User: Which surface of the target does this binder cover? The target is an ASCH domain-containing protein from an unclassified Vibrio, possibly just one domain of it, and the design is an 87-residue minibinder.

Target sequence: MKKYHQCYLERYLQTVAKDKPSDSNQVVAEYFCADEYNANTCAQLVLQGTKTATCSLYEAYALDKEELPECGRLTVVLNWDEEPVCIIETTEVTYLPFNQISPEFAYEEGEGDRSYAHWKKSHNEFFQSVCDELGLTWHEEQLIVCERFKRVYG

Starting binder: SESARAYRAFVEGALRLAERASRAAGVKVTPAMSITREDGRLVLGLRLDAPDDAVSPASKREIREQIERFEREFPSARVVNAGPIRL

This is the structural model for those sequences.
């Protein structure tokens, strides 16, 4: 995490009561998605309260040896230029096949018209692209990590 | 971290349980897992999906025994098991 991301995080931490235990020590700074338009759009949707969920491919965590998200994880949400936009806290993590993700979760992701049809089409394309880059075969039965979160700063 | 390894152990344990359940049932049994916080406690949930009419009473008993073993492995949190396989 870059120093100016850490400084932004510390400003939030100064507002948090020290007598409340943290659910997790996980802290990351990252932008959503993999391109400028989506990273900037998703950051604004989070700041506006429209986007309160996100999802990712479980197998990508295993391949990259990344820690799975925990309840209480803090994310400094970045725009494409890596500037802090807000801070979110993960409140729920679920693991289920892509084809079992609910219309309610799709709505919480806040993207496009927030419909299940739009969400499913865009995420099929997204996960196909992710799998292509990782040398994996995409199919709708693959396990997805679904996170719900709240904005706590910014 | 220790917490991240515990989360991974739960998810991987659930995947192994679903695999064993699939072998016992002779059909694919898929898991859905949740980790949430309720009243300051972690709530671990597991749902197993399979056609109910495809699983014999003997297979349901074996799967229940495996679920009980899994629940003993993860005793530090409240485990909620729900799904179409009724035991």
């Amino acid at each position: 995490m870059k120093k100016y991301h850490q400084c932004y995080l510390e400003r939030y931490l100064q507002t948090v009561a020290k007598d409340k235990p943290s659910d997790s020590n996980q802290v990351v700074a990252e932008y959503f998605c993999a391109d400028e338009y989506n990273a900037n759009t998703c950051a604004q949707l989070v700041l506006q309260g429209t986007k309160t969920a996100t999802c990712s491919l479980y197998e990508a965590y295993a391949l990259d040896k990344e820690e799975l998200p925990e309840c209480g994880r803090l994310t400094v949400v970045l725009n494409w230029d890596e500037e802090p936009v807000c801070i979110i806290e993960t409140t729920e993590v679920t693991y289920l096949p892509f084809n079992q993700i609910s219309p309610e979760f799709a709505y919480e992701e806040g993207e496009g018209d927030r419909s299940y049809a739009h969400w499913k089409k865009s995420h099929n394309e997204f996960f196909q692209s992710v799998c292509d880059e990782l040398g994996l075969t995409w199919h709708e039965e693959q396990l997805i990590v679904c996170e719900r979160f709240k904005r706590v700063y910014g | 971290s220790e917490s991240a390894r515990a989360y991974r152990a739960f998810v991987e344990g659930a995947l192994r349980l679903a695999e064993r359940a699939s072998r016992a049932a002779g059909v694919k049994v898929t898991p859905a897992m949740s980790i949430t916080r309720e009243d300051g406690r972690l709530v671990l949930g597991l749902r197993l999906d399979a056609p109910d009419d495809a699983v014999s009473p003997a297979s349901k008993r074996e799967i229940r025994e495996q679920i009980e073993r899994f629940e003993r492995e993860f005793p530090s949190a409240r485990v909620v098991n729900a799904g179409p396989i009724r035991l």

Expert: It covers the target's strand around Glu92 to Tyr95, the loop from Glu66 to Cys71, and a hydrophobic patch including Tyr58 and Leu143. The binder's first helix lies over the loop and patch, while its first strand pairs with the target's strand. All structures and outcomes here are model predictions rather than experimental measurements.

User: The binder's Leu15, in the first helix, rests against the target's Tyr58 and Leu143. What does Leu15Tyr do?

Expert: It is expected to hurt badly. The model cannot place this candidate on the target with confidence, so its contacts are unknown. The larger, hydroxyl-bearing ring may not fit where leucine sits.

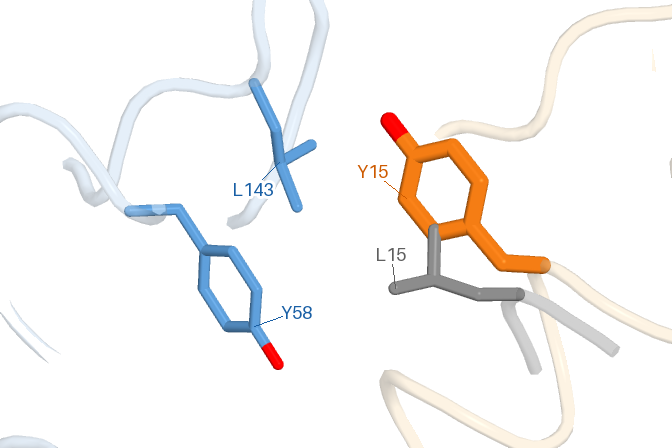
Leu15Tyr beside the target's Tyr58 and Leu143, with the old side chain gray, the new one orange and target residues blue. Here and below, any dashes link polar atoms that lie close in one sampled model; the text counts only contacts that most of the models share.

User: In the same helix, Tyr7 lies against the target's Glu70 and hydrogen-bonds to the backbone of Cys71. How about Tyr7Gln?

Expert: That is a predicted loss. Glutamine hydrogen-bonds to the target's Glu70 and Leu68 backbone, but misses Cys71. The binder's Ser1, Ser3 and Ala4 also lose their hydrogen bonds to that loop, suggesting that tyrosine helps seat the start of the helix.

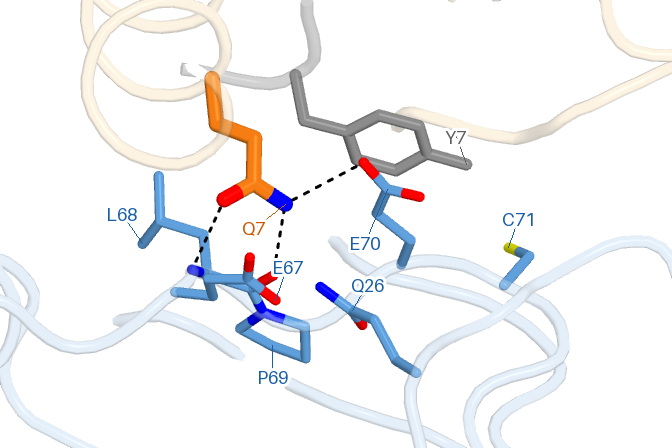
Tyr7Gln with the target's loop from Glu67 to Cys71.

User: Glu12, also on that helix, only grazes the target's Tyr58. What happens with Glu12Asn?

Expert: It is expected to reduce affinity. Asparagine forms a hydrogen bond to Tyr58, but the binder's Val11 loses touch with the target's Leu68. The new bond may not make up for losing glutamate's charge or its greater tendency to form a helix.

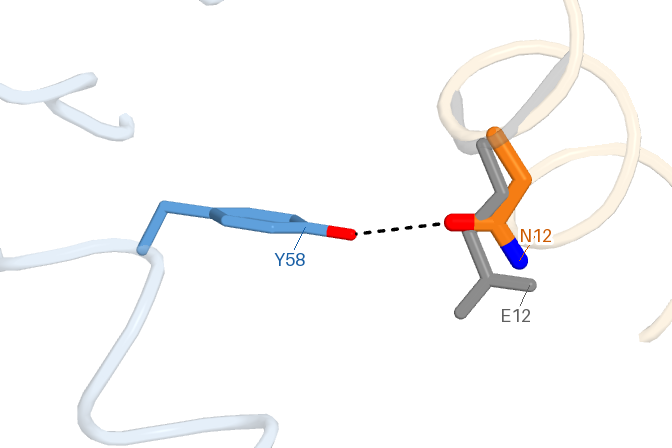
Glu12Asn near the target's Tyr58.

User: The helix's Arg8 hydrogen-bonds to the backbone of the target's Glu66. And Arg8Ala?

Expert: The mutation is predicted to be harmless, though no improvement, so the starting design remains the current lead. Alanine gives up the bond and just brushes the target's Leu68, which suggests the bond contributes little.

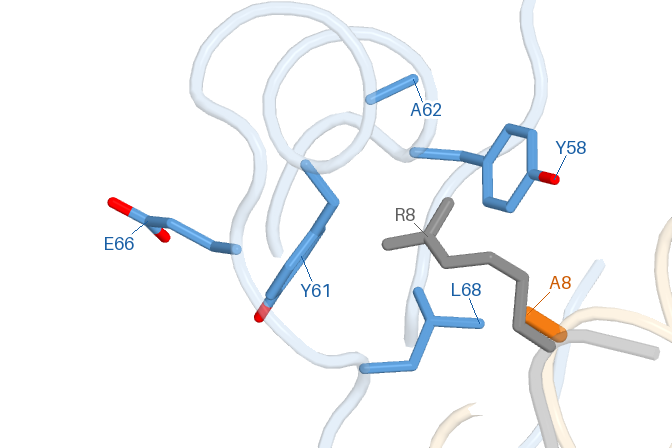
Arg8Ala with the target's Tyr58, Glu66 and Leu68.

User: On the binder's first strand, Thr36 sits against the target's Glu92. What about Thr36Ser?

Expert: This is computed to be favorable, and the candidate becomes the current lead. Serine, a methyl group smaller, still meets Glu92, while the binder's Val11 loses its contact with the target's Leu68. These contacts do not explain the gain.

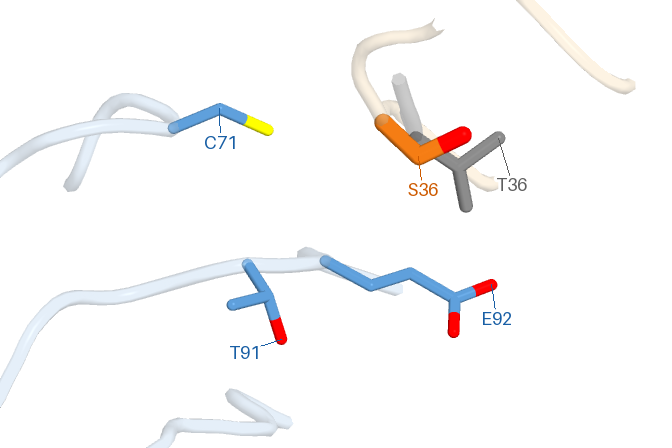
Thr36Ser with the target's Cys71, Thr91 and Glu92.

User: Back at Tyr7, with its Glu70 contact and its bond to the Cys71 backbone, how does Tyr7Phe fare?

Expert: The predicted loss is large. The ring lies against the target's Pro69 and Glu70, but has no hydroxyl to bond with Cys71. The binder's Arg37 also loses a hydrogen bond to the backbone of the target's Asp23. Since the hydroxyl is the only chemical difference, it probably matters here.

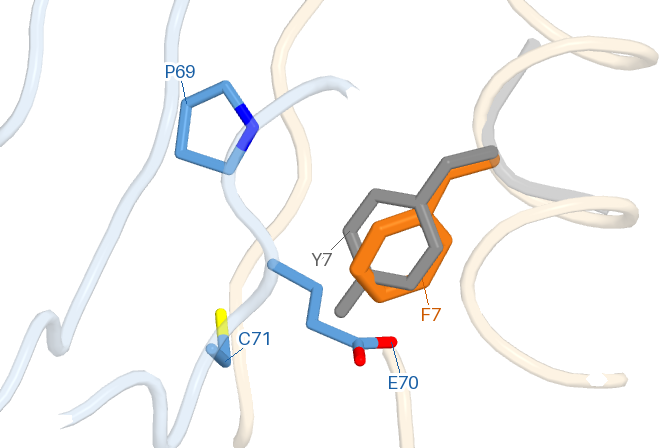
Tyr7Phe with the target's Pro69, Glu70 and Cys71.

User: Arg8 still bonds to the target's Glu66 backbone. What does Arg8His give?

Expert: No real change is predicted, and the current lead stands. Histidine trades that bond for contact with the target's Leu68. Together with the alanine result, this suggests a tolerant position.

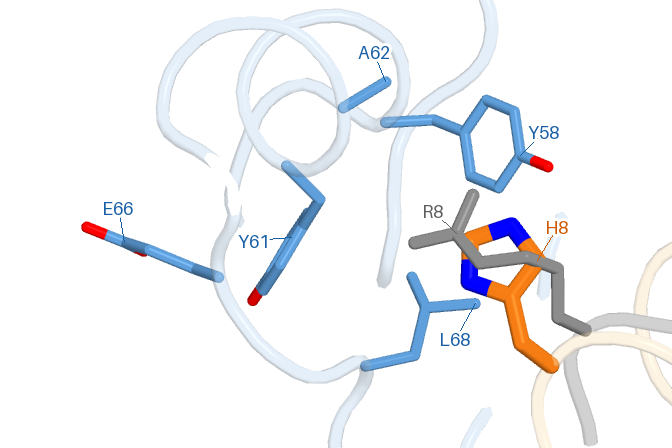
Arg8His with the target's Tyr58, Glu66 and Leu68.

User: Ser34, on the first strand, makes only glancing contact with the target's Glu92, Val93 and Thr94. How about Ser34Thr?

Expert: It is expected to help, and joins Thr36Ser in the current lead. Threonine presses against Glu92 and hydrogen-bonds to Thr94. Elsewhere, the binder's Glu12 gains a hydrogen bond to the target's Tyr58 as Leu15 loses contact with that ring. Fuller contact across the paired strands may explain the gain, and threonine's branched shape also suits a strand.

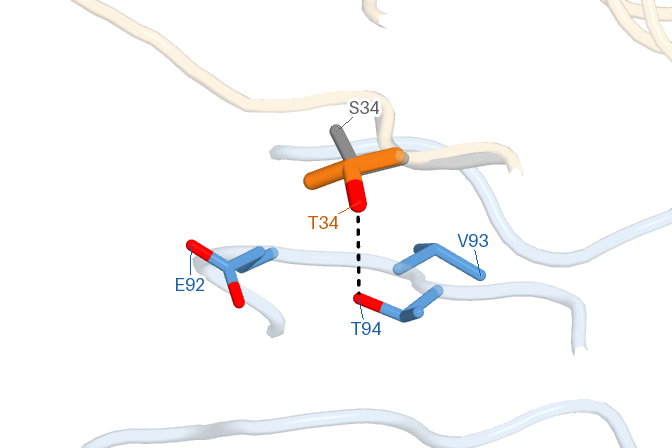
Ser34Thr with the target's Glu92, Val93 and Thr94.

User: What if Tyr7, still touching Glu70 and bonded to the Cys71 backbone, is changed by Tyr7Ser?

Expert: That is predicted to be harmful. Serine hardly reaches Glu70, and the binder's Ser1 and Ser3 lose their bonds to the loop, although its Arg5 gains a salt bridge to Glu70. All three replacements lose the Cys71 bond, so a hydroxyl held out on a long ring seems useful. Why phenylalanine fares worst is unclear.

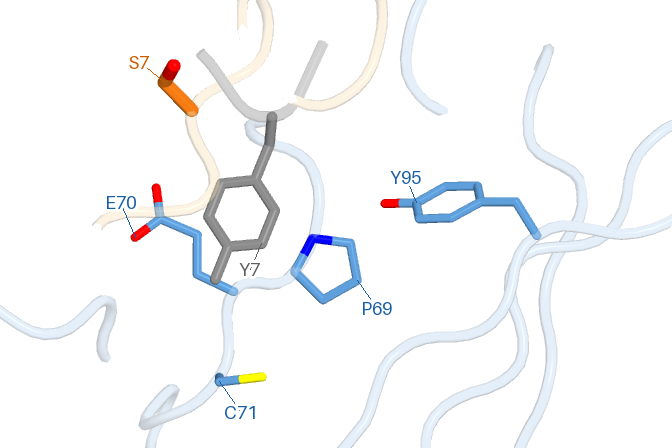
Tyr7Ser with the target's Pro69, Glu70, Cys71 and Tyr95.

User: In the current lead, Leu15 nestles against the target's Leu143. What is the forecast for Leu15Asn?

Expert: It is expected to reduce affinity sharply. Asparagine scarcely meets Leu143, and the binder's Ser3 loses its bond to the target's Glu70. Given the tyrosine result too, this spot appears to need a nonpolar side chain of about leucine's size.

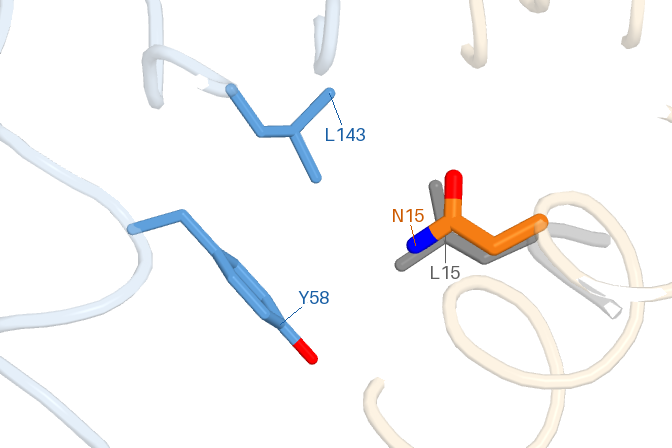
Leu15Asn with the target's Tyr58 and Leu143.

User: Glu12 now hydrogen-bonds to the target's Tyr58. What about Glu12Lys?

Expert: This is computed to be strongly unfavorable, and no reliable bound arrangement emerges. Asparagine removes the negative charge and lysine reverses it, so the worsening trend may reflect a preference for an acidic residue. Without dependable contacts, that remains tentative.

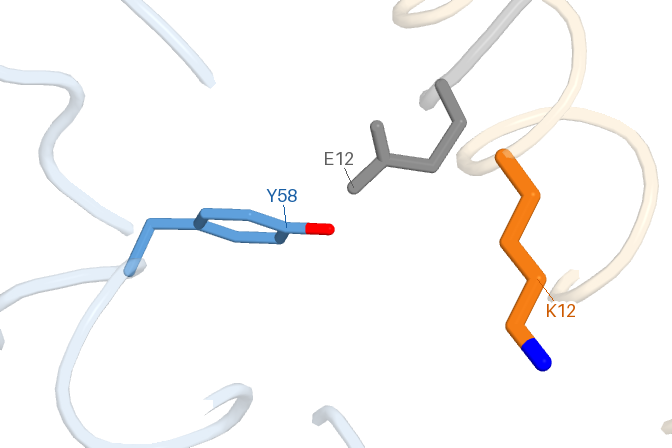
Glu12Lys near the target's Tyr58.

User: Thr34 touches the target's Glu92 and bonds to its Thr94. How does Thr34Lys compare?

Expert: It is predicted to be neutral, so threonine stays. Lysine forms a salt bridge with Glu92 but gives up the Thr94 bond. The binder's Tyr7 gains loop contacts while Ser1, Ser3 and Ala4 lose bonds there. Either residue engages Glu92 more than serine does, which may matter more than branching.

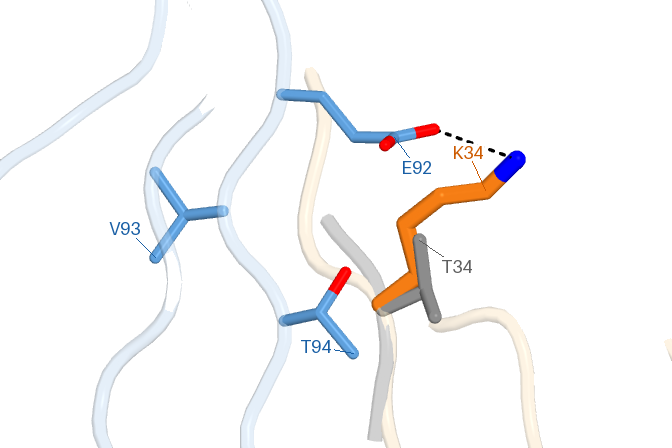
Thr34Lys with the target's Glu92, Val93 and Thr94.

User: Ala14, in the first helix, has no lasting contact with the target. What does Ala14Gly do?

Expert: It brings a predicted gain and enters the current lead. Glycine makes no stable target contact either, and the binder's Met33 loses touch with the target's Leu143. The contacts offer no explanation, and glycine usually destabilizes helices, so I would not generalize from this.

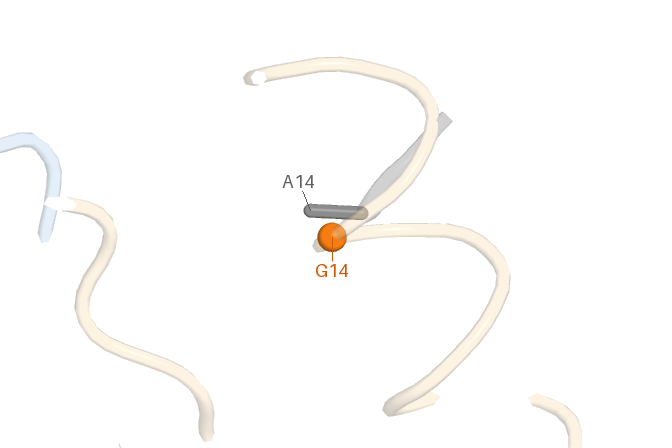
Ala14Gly, with no target residue close enough to be drawn.

User: Thr30, on the first strand, skims the target's Pro97 and Gln100. And Thr30Ala?

Expert: The computed effect is negligible, and the mutation is not kept. Alanine settles against Gln100, and the binder's Pro31 meets Pro97. Closer contact at this edge apparently adds little.

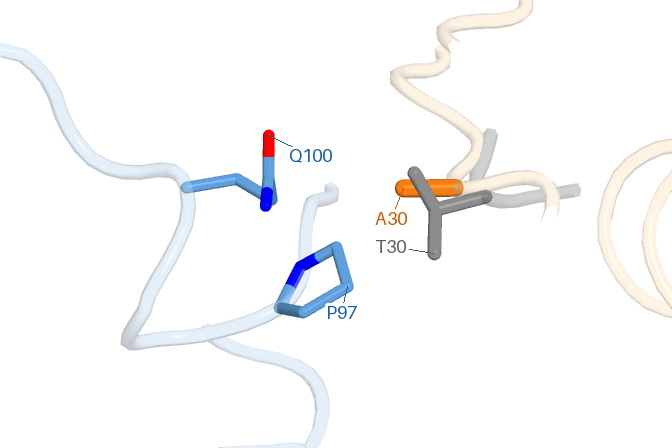
Thr30Ala with the target's Pro97 and Gln100.

User: The next candidate combines Arg37Asn, Ala58Glu and Asn81Leu. The binder's Arg37, in a loop, forms a salt bridge with the target's Asp23. Its Ala58, in the second helix, and Asn81, in the third strand, make no sustained target contact. What results?

Expert: Together they are expected to enhance affinity, and all three pass into the current lead. Asn37 leaves Asp23, lies against the target's Cys71 and Thr91, and makes a backbone-to-backbone hydrogen bond with Thr91. The binder's Leu42 loses its Cys71 contact, while Glu58 and Leu81 remain off the interface. Longer strand pairing is a plausible reason, but no single mutation can be credited.

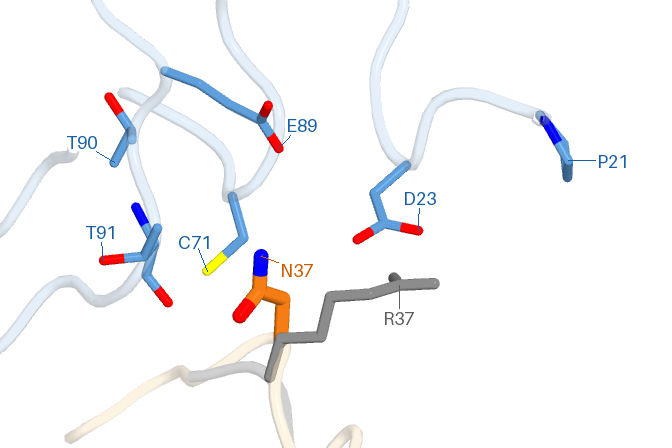
Arg37Asn with the target's Asp23, Cys71 and Thr91.

User: Met33, on the first strand, pairs backbones with the target's Tyr95 and leans against that residue. What about Met33Glu?

Expert: It is expected to hurt severely. Both the backbone bond and the Tyr95 contact persist, so the contacts alone do not account for it. The likely cost is placing a charge in hydrophobic surroundings, where it is poorly solvated.

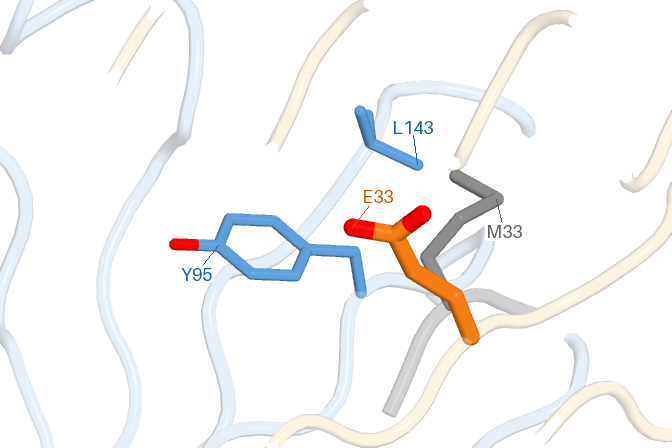
Met33Glu with the target's Tyr95 and Leu143.

User: Which design comes out best overall?

Expert: The one carrying Ala14Gly, Ser34Thr, Thr36Ser, Arg37Asn, Ala58Glu and Asn81Leu. It is predicted to be a large improvement on the start, with a confidently modelled interface.

Final binder: SESARAYRAFVEGGLRLAERASRAAGVKVTPAMTISNEDGRLVLGLRLDAPDDAVSPESKREIREQIERFEREFPSARVVLAGPIRL

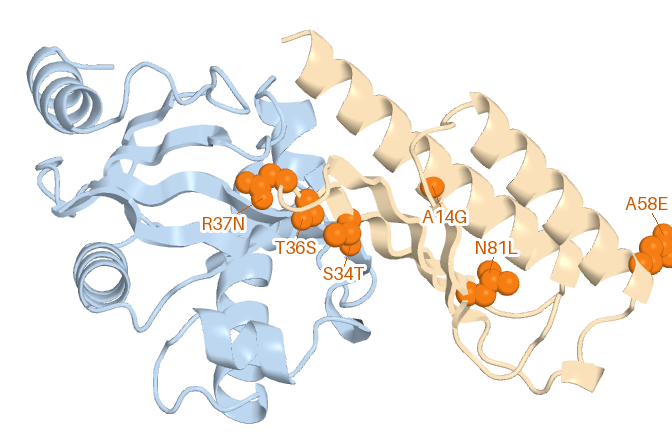
The whole final complex, with the target pale blue, the binder pale orange and side chains that differ from the start as orange spheres.

User: So what does this target want from a binder?

Expert: The predictions favor a strand whose positions 33, 35 and 37 pair backbones with the target's Tyr95, Val93 and Thr91. Along it, they favor nonpolar methionine at 33, threonine or lysine at 34 to engage the target's Glu92, and serine over threonine at 36. Asparagine at 37 is supported only alongside its two companion mutations.

On the helix, they favor leucine at 15 against the target's Leu143, glutamate at 12 toward its Tyr58, and tyrosine at 7 along its Glu70, although the tyrosine's bond to Cys71 is not evident in the final model. Glycine at 14 is favored for unclear reasons. The binder's Val11 also covers the target's Tyr58 and Tyr95, but is untested. Positions 8 and 30 accept the replacements tried.

The predictions argue against a bulky or polar residue at 15, a negative charge at 33, losing the acid at 12, and replacing Tyr7, even with phenylalanine.